Mutating an antibody Fv against a MobA-like NTP transferase domain-containing protein

Target (residues unprefixed): MASSTAVVILCGGVSRRLGVSKALLQVKGKPLFKVVEENLSPLGLPVYLVSKVPFESGEIPLILDIFEADTPLAGVLTALSTLQYQNYLFTAVDMPVLPKEAVVPLLEYHCEHESSVFYSINGFLQPFPSLVQSSVVNHILTCYQHRFYKLTEVFSSIPHVLLPFMGDPNVFLNVNTWKDWEGFNSSAPNYCPMHEHFA

Starting Fv (heavy chain H:, light chain L:, each numbered sequentially): VH: QVQLVQSGAEVKKPGSSVKVSCKSSGGTITGGRVSWVRQAPGQGLDWMGGINPTKQRAAYAQKFQGRVTISADIFSNTAYMELNSLTSEDTAVYFCARREDDDTFPGNYVWGQGTTVTVSS VL: QSALTQPPAVSGTPGQRVTISCSGSDSKIESLYINWYQQFPGTAPKLLIYSNNKRPSVVPDRFSGSKSGTSASLAISGLQSEDEAEYYCAAMDYRHQARVFGGGTQLTVL

Predicted starting complex, target first:
Amino acid sequence: MASSTAVVILCGGVSRRLGVSKALLQVKGKPLFKVVEENLSPLGLPVYLVSKVPFESGEIPLILDIFEADTPLAGVLTALSTLQYQNYLFTAVDMPVLPKEAVVPLLEYHCEHESSVFYSINGFLQPFPSLVQSSVVNHILTCYQHRFYKLTEVFSSIPHVLLPFMGDPNVFLNVNTWKDWEGFNSSAPNYCPMHEHFA
Amino acid sequence: QVQLVQSGAEVKKPGSSVKVSCKSSGGTITGGRVSWVRQAPGQGLDWMGGINPTKQRAAYAQKFQGRVTISADIFSNTAYMELNSLTSEDTAVYFCARREDDDTFPGNYVWGQGTTVTVSS
Amino acid sequence: QSALTQPPAVSGTPGQRVTISCSGSDSKIESLYINWYQQFPGTAPKLLIYSNNKRPSVVPDRFSGSKSGTSASLAISGLQSEDEAEYYCAAMDYRHQARVFGGGTQLTVL
Repeated sequence: MASSTAVVILCGGVSRRLGVSKALLQVKGKPLFKVVEENLSPLGLPVYLVSKVPFESGEIPLILDIFEADTPLAGVLTALSTLQYQNYLFTAVDMPVLPKEAVVPLLEYHCEHESSVFYSINGFLQPFPSLVQSSVVNHILTCYQHRFYKLTEVFSSIPHVLLPFMGDPNVFLNVNTWKDWEGFNSSAPNYCPMHEHFA
Repeated sequence: QVQLVQSGAEVKKPGSSVKVSCKSSGGTITGGRVSWVRQAPGQGLDWMGGINPTKQRAAYAQKFQGRVTISADIFSNTAYMELNSLTSEDTAVYFCARREDDDTFPGNYVWGQGTTVTVSS
Repeated sequence: QSALTQPPAVSGTPGQRVTISCSGSDSKIESLYINWYQQFPGTAPKLLIYSNNKRPSVVPDRFSGSKSGTSASLAISGLQSEDEAEYYCAAMDYRHQARVFGGGTQLTVL
């Protein structure tokens, strides 16, 4: 039986610095969520938004986060609990230059291993982008119930394989402040596929 | 280093079945998905399916769905491919393949030597 | 039939540069990583190029790969008689967890 996979863009809640959801920040004349969605839609996978607050998302399905804690783990758990896919490709909404080529290896490596897949950089697990199997939902729920929210530790504690990231880490740049994003937006690079063979 | 050694050539009649084995040596069969690929005379490579030996989960190409069974026995370090209802069009060399143990990218395989199956009346 | 299309044959003379194309029947090849395999008669395929343009260290640098949009290419420079073989492009269809091979290209060295 073939596995099914969905893309989930974690939008969070209202940004303390911005007073609005980061998902609505304008980038290249579009809301940030639309920029990220358009980067990944060529994968040909269903795309969902998970957010603590409602907003107009057009034709992109928006799932309201059903867990109260202010942590990306709540959004991960919401997707795992409410959607019916076998696997989930998670990314954060604040990665506006994440190209599809940077996530395809996670999908391909999963096909070879049938496991959750995380990038590692210098031996450290990167929580996003990531591929997470639905089979780990109860483990993640247990972590959430015990207030164990640190994603790198939660993801390290589930069955997984690590894929060393050999590409340009600037593809993962995140826009946490308006000032930093403004400078980045004016010079955003066109990145090639990101990893090297590390053998 | 893992090596894959396949069972010997077989001559079969139409309507019968064949089961080809693929034994891992120098390492365990459990290092990744074991795939089966066939090649008819003068033709290209044709992926048939594969199995995760640890999870015992198989996937099949649509062309072969219903006629092929892929299995693995982790205790004997052996994967198997069984093809039923043979016709002359199933005459081919059948390869097993699995990723290298130290490889982190898809498609860098260790291949078995191939098993010739001839279907003739 | 294969979703990856290759020319059935190409030829060249020693020292020449030849290219072998691989194209998809739709736009999904654009997001896939392409591998290239070399196969001599009676043997299993051997990896030449992975991830569109990466080369294992054991493969001579006269083999190179590239990809642009819906098309990928294998290039062989300084062609040698021992390069006469069948060449396949391949991709992983992650939506169906299936390996897809191109139809193959026979390279003849004249």

All structures and binding outcomes here are model predictions rather than measurements.

Design 1. H:T104V/H:Y109E changes two CDR-H3 residues: the threonine rests against P164, and the tyrosine lies against E112 and hydrogen-bonds to it. Computed binding goes down sharply. The model finds no reliable placement for the Fv. Putting a carboxylate beside E112 may cause repulsion, though the valine could also contribute.

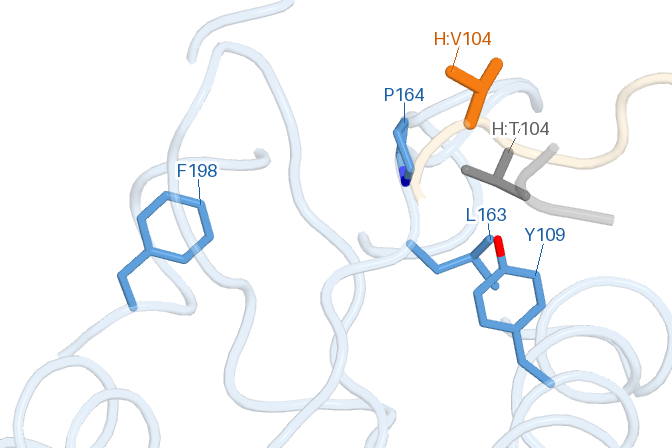
H:T104V near target Y109, L163 and P164, with the old side chain gray, the new one orange and target residues blue. Here and below, any dashes link polar atoms that lie close in one sampled model; only those that persist from model to model count as bonds in the text.

Design 2. H:D103S/H:F105S replaces two CDR-H3 residues that only graze target Y109. The pair is predicted to be advantageous, and this becomes the working design. Neither serine holds a lasting contact, so the contacts do not explain the gain. Shedding charge and bulk may help the loop settle.

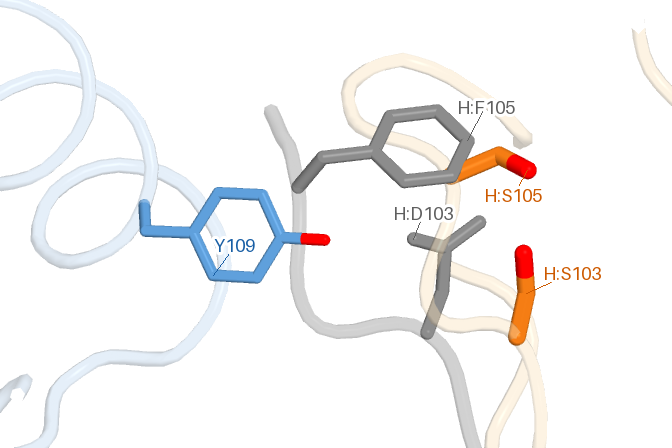
H:D103S/H:F105S near target Y109, with the old binder overlaid on the new pose.

Design 3. H:R99T/H:G107V/H:Y109S alters CDR-H3 residues that, respectively, hydrogen-bond to H113, brush E112 and hydrogen-bond to E112. Computed binding goes up, and all three mutations are kept. The new side chains make little or no contact, but H:R33 gains a backbone hydrogen bond to E112, and H:T104 gains packing against L163 and P164. The loop probably seats better as a whole. The tyrosine is dispensable here, suggesting that its loss alone does not explain design 1.

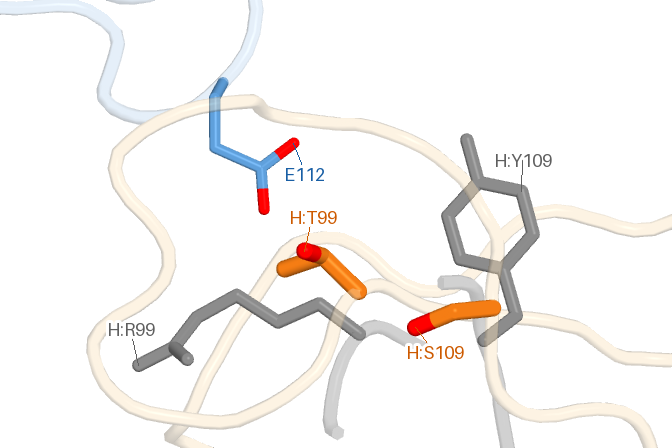
H:R99T/H:Y109S near E112, with the old binder overlaid on the new pose.

Design 4. H:R33V/L:E30S/L:R99N changes a CDR-H1 arginine with a backbone hydrogen bond to E112, a CDR-L1 glutamate skimming P42 and K100, and a CDR-L3 arginine salt-bridged to E112. The combination is predicted to be severely damaging. No dependable pose emerges. Removing positive charge around the acidic E112 is a plausible cause.

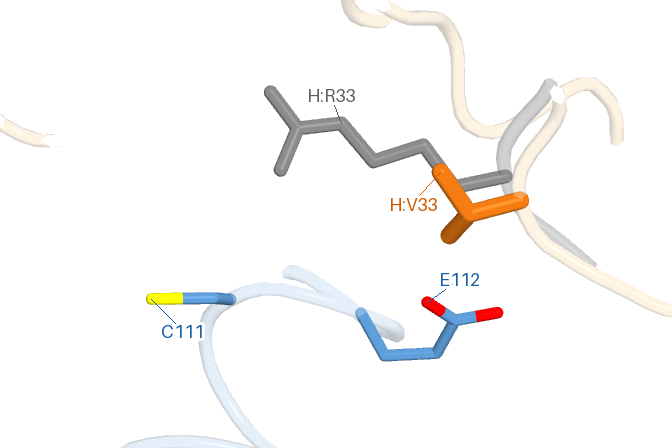
H:R33V near C111 and E112, with the variant overlaid on the earlier design's pose.

Design 5. In H:N52H/L:R95Q, the original CDR-H2 asparagine sits against E114, and the CDR-L3 arginine lightly touches S3 and L43 to L45. This design is far inferior by the score. Its placement is too uncertain to show contacts, so crowding by histidine cannot be distinguished from loss of the arginine.

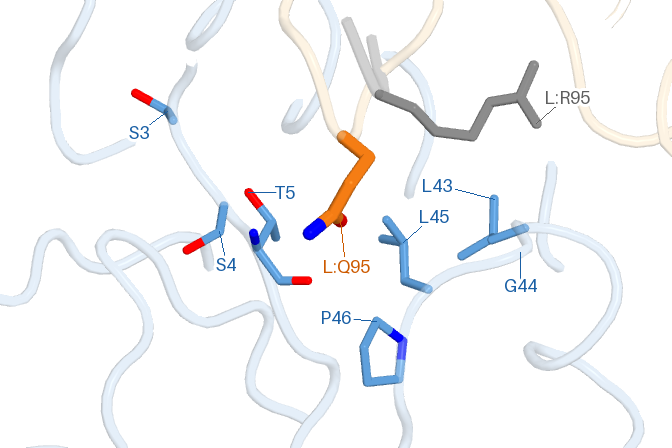
L:R95Q near S3, L43, G44 and L45.

Design 6. L:K28I/L:N52D replaces a CDR-L1 lysine that grazes P42 and a CDR-L2 asparagine with no persistent contact. The result is superior by the score and becomes the working design. The isoleucine brushes P42, L43 and G44, while the aspartate still has no steady partner. L:S31 gains a hydrogen bond to the P42 backbone, and H:R33 a salt bridge to E114. Isoleucine may suit this nonpolar patch better than lysine, although neither mutation is tested alone.

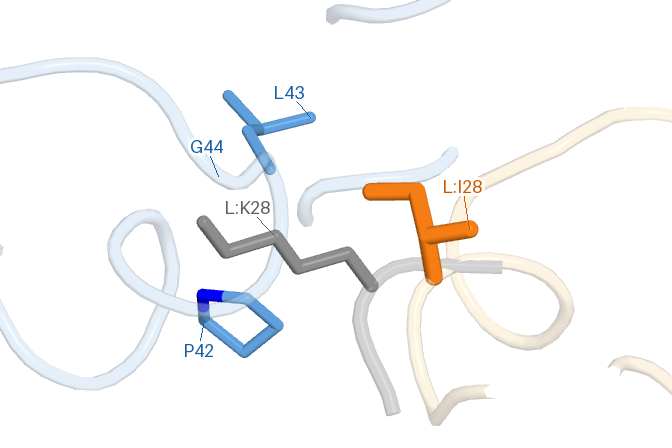
L:K28I beside P42, L43 and G44.

Design 7. L:M92F/L:Q97R changes CDR-L3, where the methionine nestles against E108 and C111 and the glutamine against C111. Predicted binding falls steeply. Phenylalanine keeps the same partners, and arginine adds hydrogen bonds to S3, H110 and the C111 backbone. H:T99 gains a hydrogen bond to E112, but H:P106 loses its packing there. The rigid ring may fit this helix less well than flexible methionine; added hydrogen bonds do not guarantee improvement.

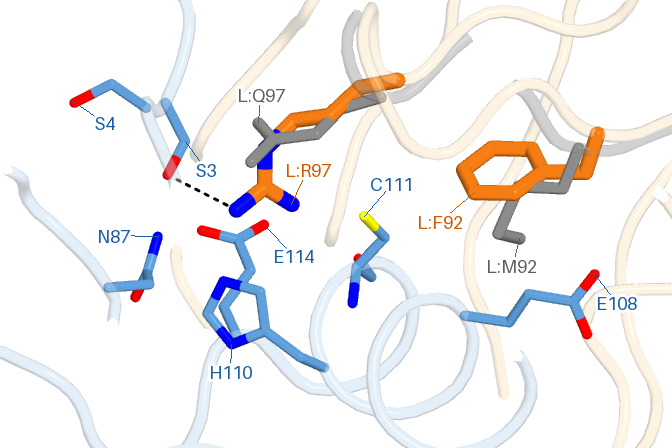
L:M92F/L:Q97R near S3, E108, H110 and C111.

Design 8. H:T104I/L:I28R/L:Y33H replaces the threonine against L163 and P164, the isoleucine near P42 to G44, and a CDR-L1 tyrosine that covers V104, P105 and E108 and hydrogen-bonds to the E101 backbone. Computed binding goes down a long way. Histidine hydrogen-bonds to E108 but gives up E101 and P105, H:I104 trades P164 for M166, and L:R28 only grazes P42. L:Y94 also loses packing against L43, L45 and V104, so a loosened hydrophobic contact is a likely cause.

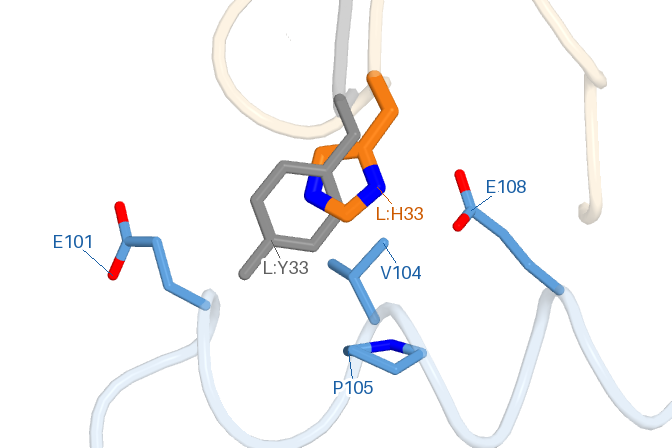
L:Y33H beside E101, V104, P105 and E108.

Design 9. H:T99R/L:M92F restores arginine where threonine brushes E112 and again replaces the methionine against E108 and C111. The pair is predicted to be highly damaging. The model cannot settle on a complex. Phenylalanine now features in two steep declines, though the arginine may also fit the remodelled CDR-H3 poorly.

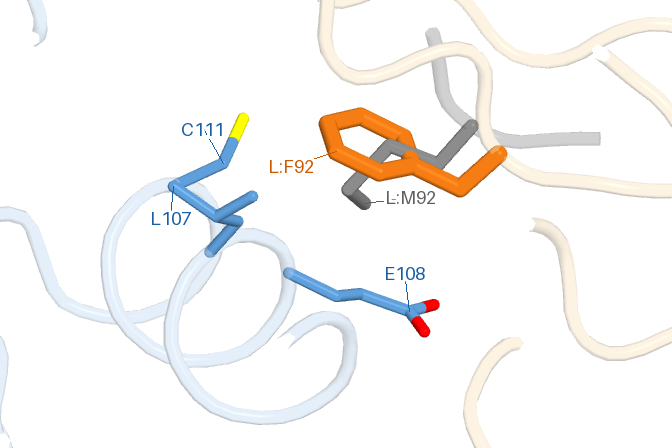
L:M92F near L107, E108 and C111.

Design 10. H:G32A/H:T99R/L:Q97R changes a CDR-H1 glycine and the CDR-H3 threonine, both marginally touching E112, plus the glutamine against C111. The design is inferior by the score. Alanine still skims E112, and H:R99 merely brushes H113 without recovering its original hydrogen bond. L:R97 hydrogen-bonds to H110 and salt-bridges to E114, while H:R33 loses its E114 bridge and H:T104 leaves L163. The arginines may be competing for one partner.

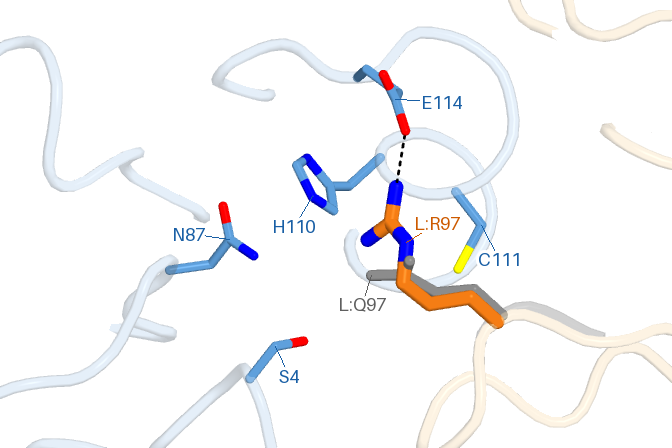
L:Q97R near H110, C111 and E114.

Design 11. H:S103Y/L:R95K/L:R99Q replaces the serine now grazing target Y109, the arginine skirting L43 to L45, and the arginine paired with E112. Computed binding drops heavily. No trustworthy pose remains. As in design 4, a neutral amide at L:99 cannot form the salt bridge, which may matter, though the other mutations could share responsibility.

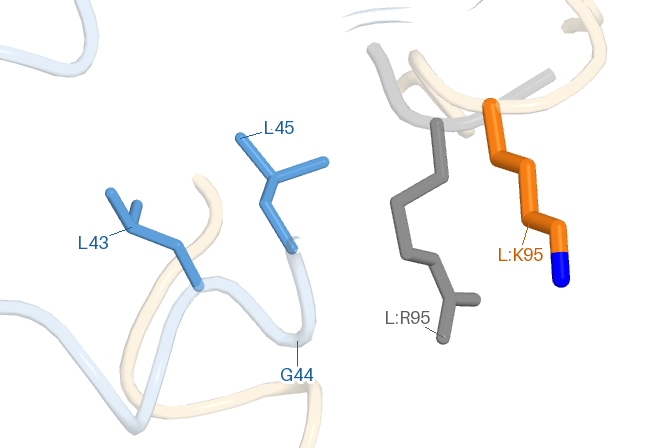
L:R95K beside L43, G44 and L45.

Design 12. H:G32A/H:S103G/L:Q97R changes residues that brush E112, graze target Y109 and rest against C111, respectively. By the score, it is much inferior to the working design. Glycine makes a backbone hydrogen bond to target Y109, and arginine hydrogen-bonds to H110 while retaining C111. Alanine has no stable contact, H:N52 leaves E114, and H:T104 leaves L163. Removing one glycine and adding another may reshape the heavy-chain loops.

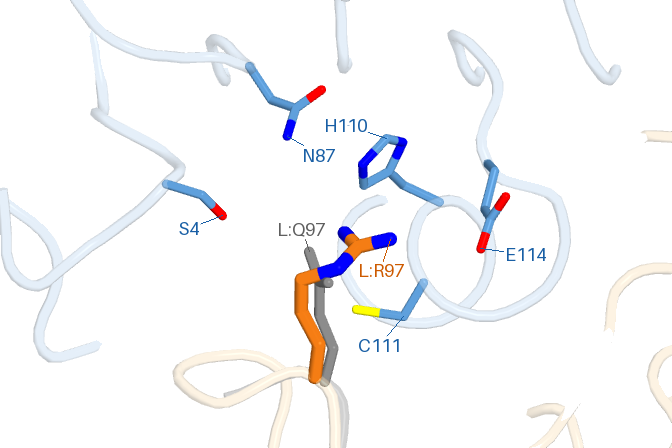
L:Q97R near H110, C111 and E114.

Design 13. H:E100R/L:Q97R reverses a CDR-H3 charge with no steady target contact and again replaces the glutamine against C111. The pair is predicted to be tolerated, with about the same score, and is not kept. H:R100 finds no lasting partner. L:R97 salt-bridges to E114, while H:R33 loses that bridge and its E112 packing, and H:T104 loses L163. Gains and losses seem to cancel, hinting that accompanying mutations drive much of the decline in designs 7, 10 and 12.

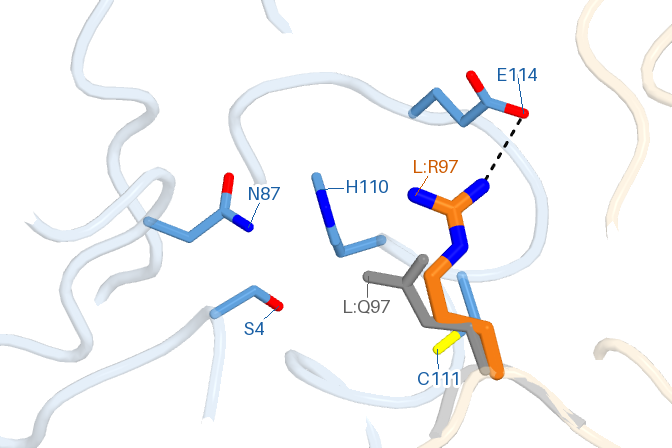
L:Q97R near C111 and E114.

Design 14. H:S103N/L:I28R/L:S31D replaces the serine near target Y109, the isoleucine near P42 to G44, and a CDR-L1 serine that hydrogen-bonds to the P42 backbone and touches L43 and K100. Predicted binding goes down greatly. The pose becomes unreliable. Aspartate lacks serine's hydroxyl donor, and both new light-chain charges may suit this largely nonpolar patch poorly.

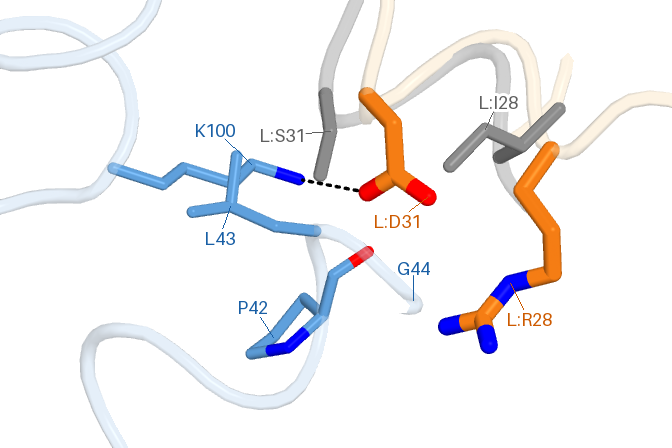
L:I28R/L:S31D near P42, L43, G44 and K100.

Design 6 is the best overall, carrying H:R99T/H:D103S/H:F105S/H:G107V/H:Y109S/L:K28I/L:N52D. Its predicted binding is far better than that of the starting Fv, and its interface is modelled with confidence.

Final sequence: VH: QVQLVQSGAEVKKPGSSVKVSCKSSGGTITGGRVSWVRQAPGQGLDWMGGINPTKQRAAYAQKFQGRVTISADIFSNTAYMELNSLTSEDTAVYFCARTEDDSTSPVNSVWGQGTTVTVSS VL: QSALTQPPAVSGTPGQRVTISCSGSDSIIESLYINWYQQFPGTAPKLLIYSDNKRPSVVPDRFSGSKSGTSASLAISGLQSEDEAEYYCAAMDYRHQARVFGGGTQLTVL

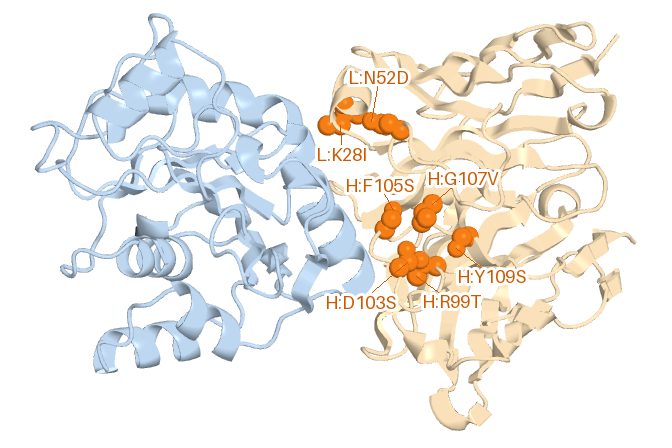
The final complex, with the target pale blue, the binder pale orange and side chains that differ from the start as orange spheres.

The predictions favor positive charge facing the target's acidic residues: L:R99 at E112, and H:R33 and H:R57 at E114, supported by H:N52 and H:K55. Along the helix from E101 to C111 and the adjoining L43 and L45, they favor tyrosines at L:33 and L:94, which combine packing with hydrogen bonds to the target backbone, and flexible methionine at L:92. A small hydrogen-bond donor at L:31 and nonpolar L:I28 suit the P42 region. In CDR-H3, H:P106 meets the helix and H:T104 covers L163 and P164, with small polar residues preferred at H:99, H:103, H:105 and H:109.

Because mutations come in groups, these preferences are inferences. The predictions argue against neutralizing the arginines near E112, placing an acid beside it, putting phenylalanine at L:92, or adding charge near P42. A further arginine at L:97 brings no predicted gain, apparently because its new contacts displace existing ones.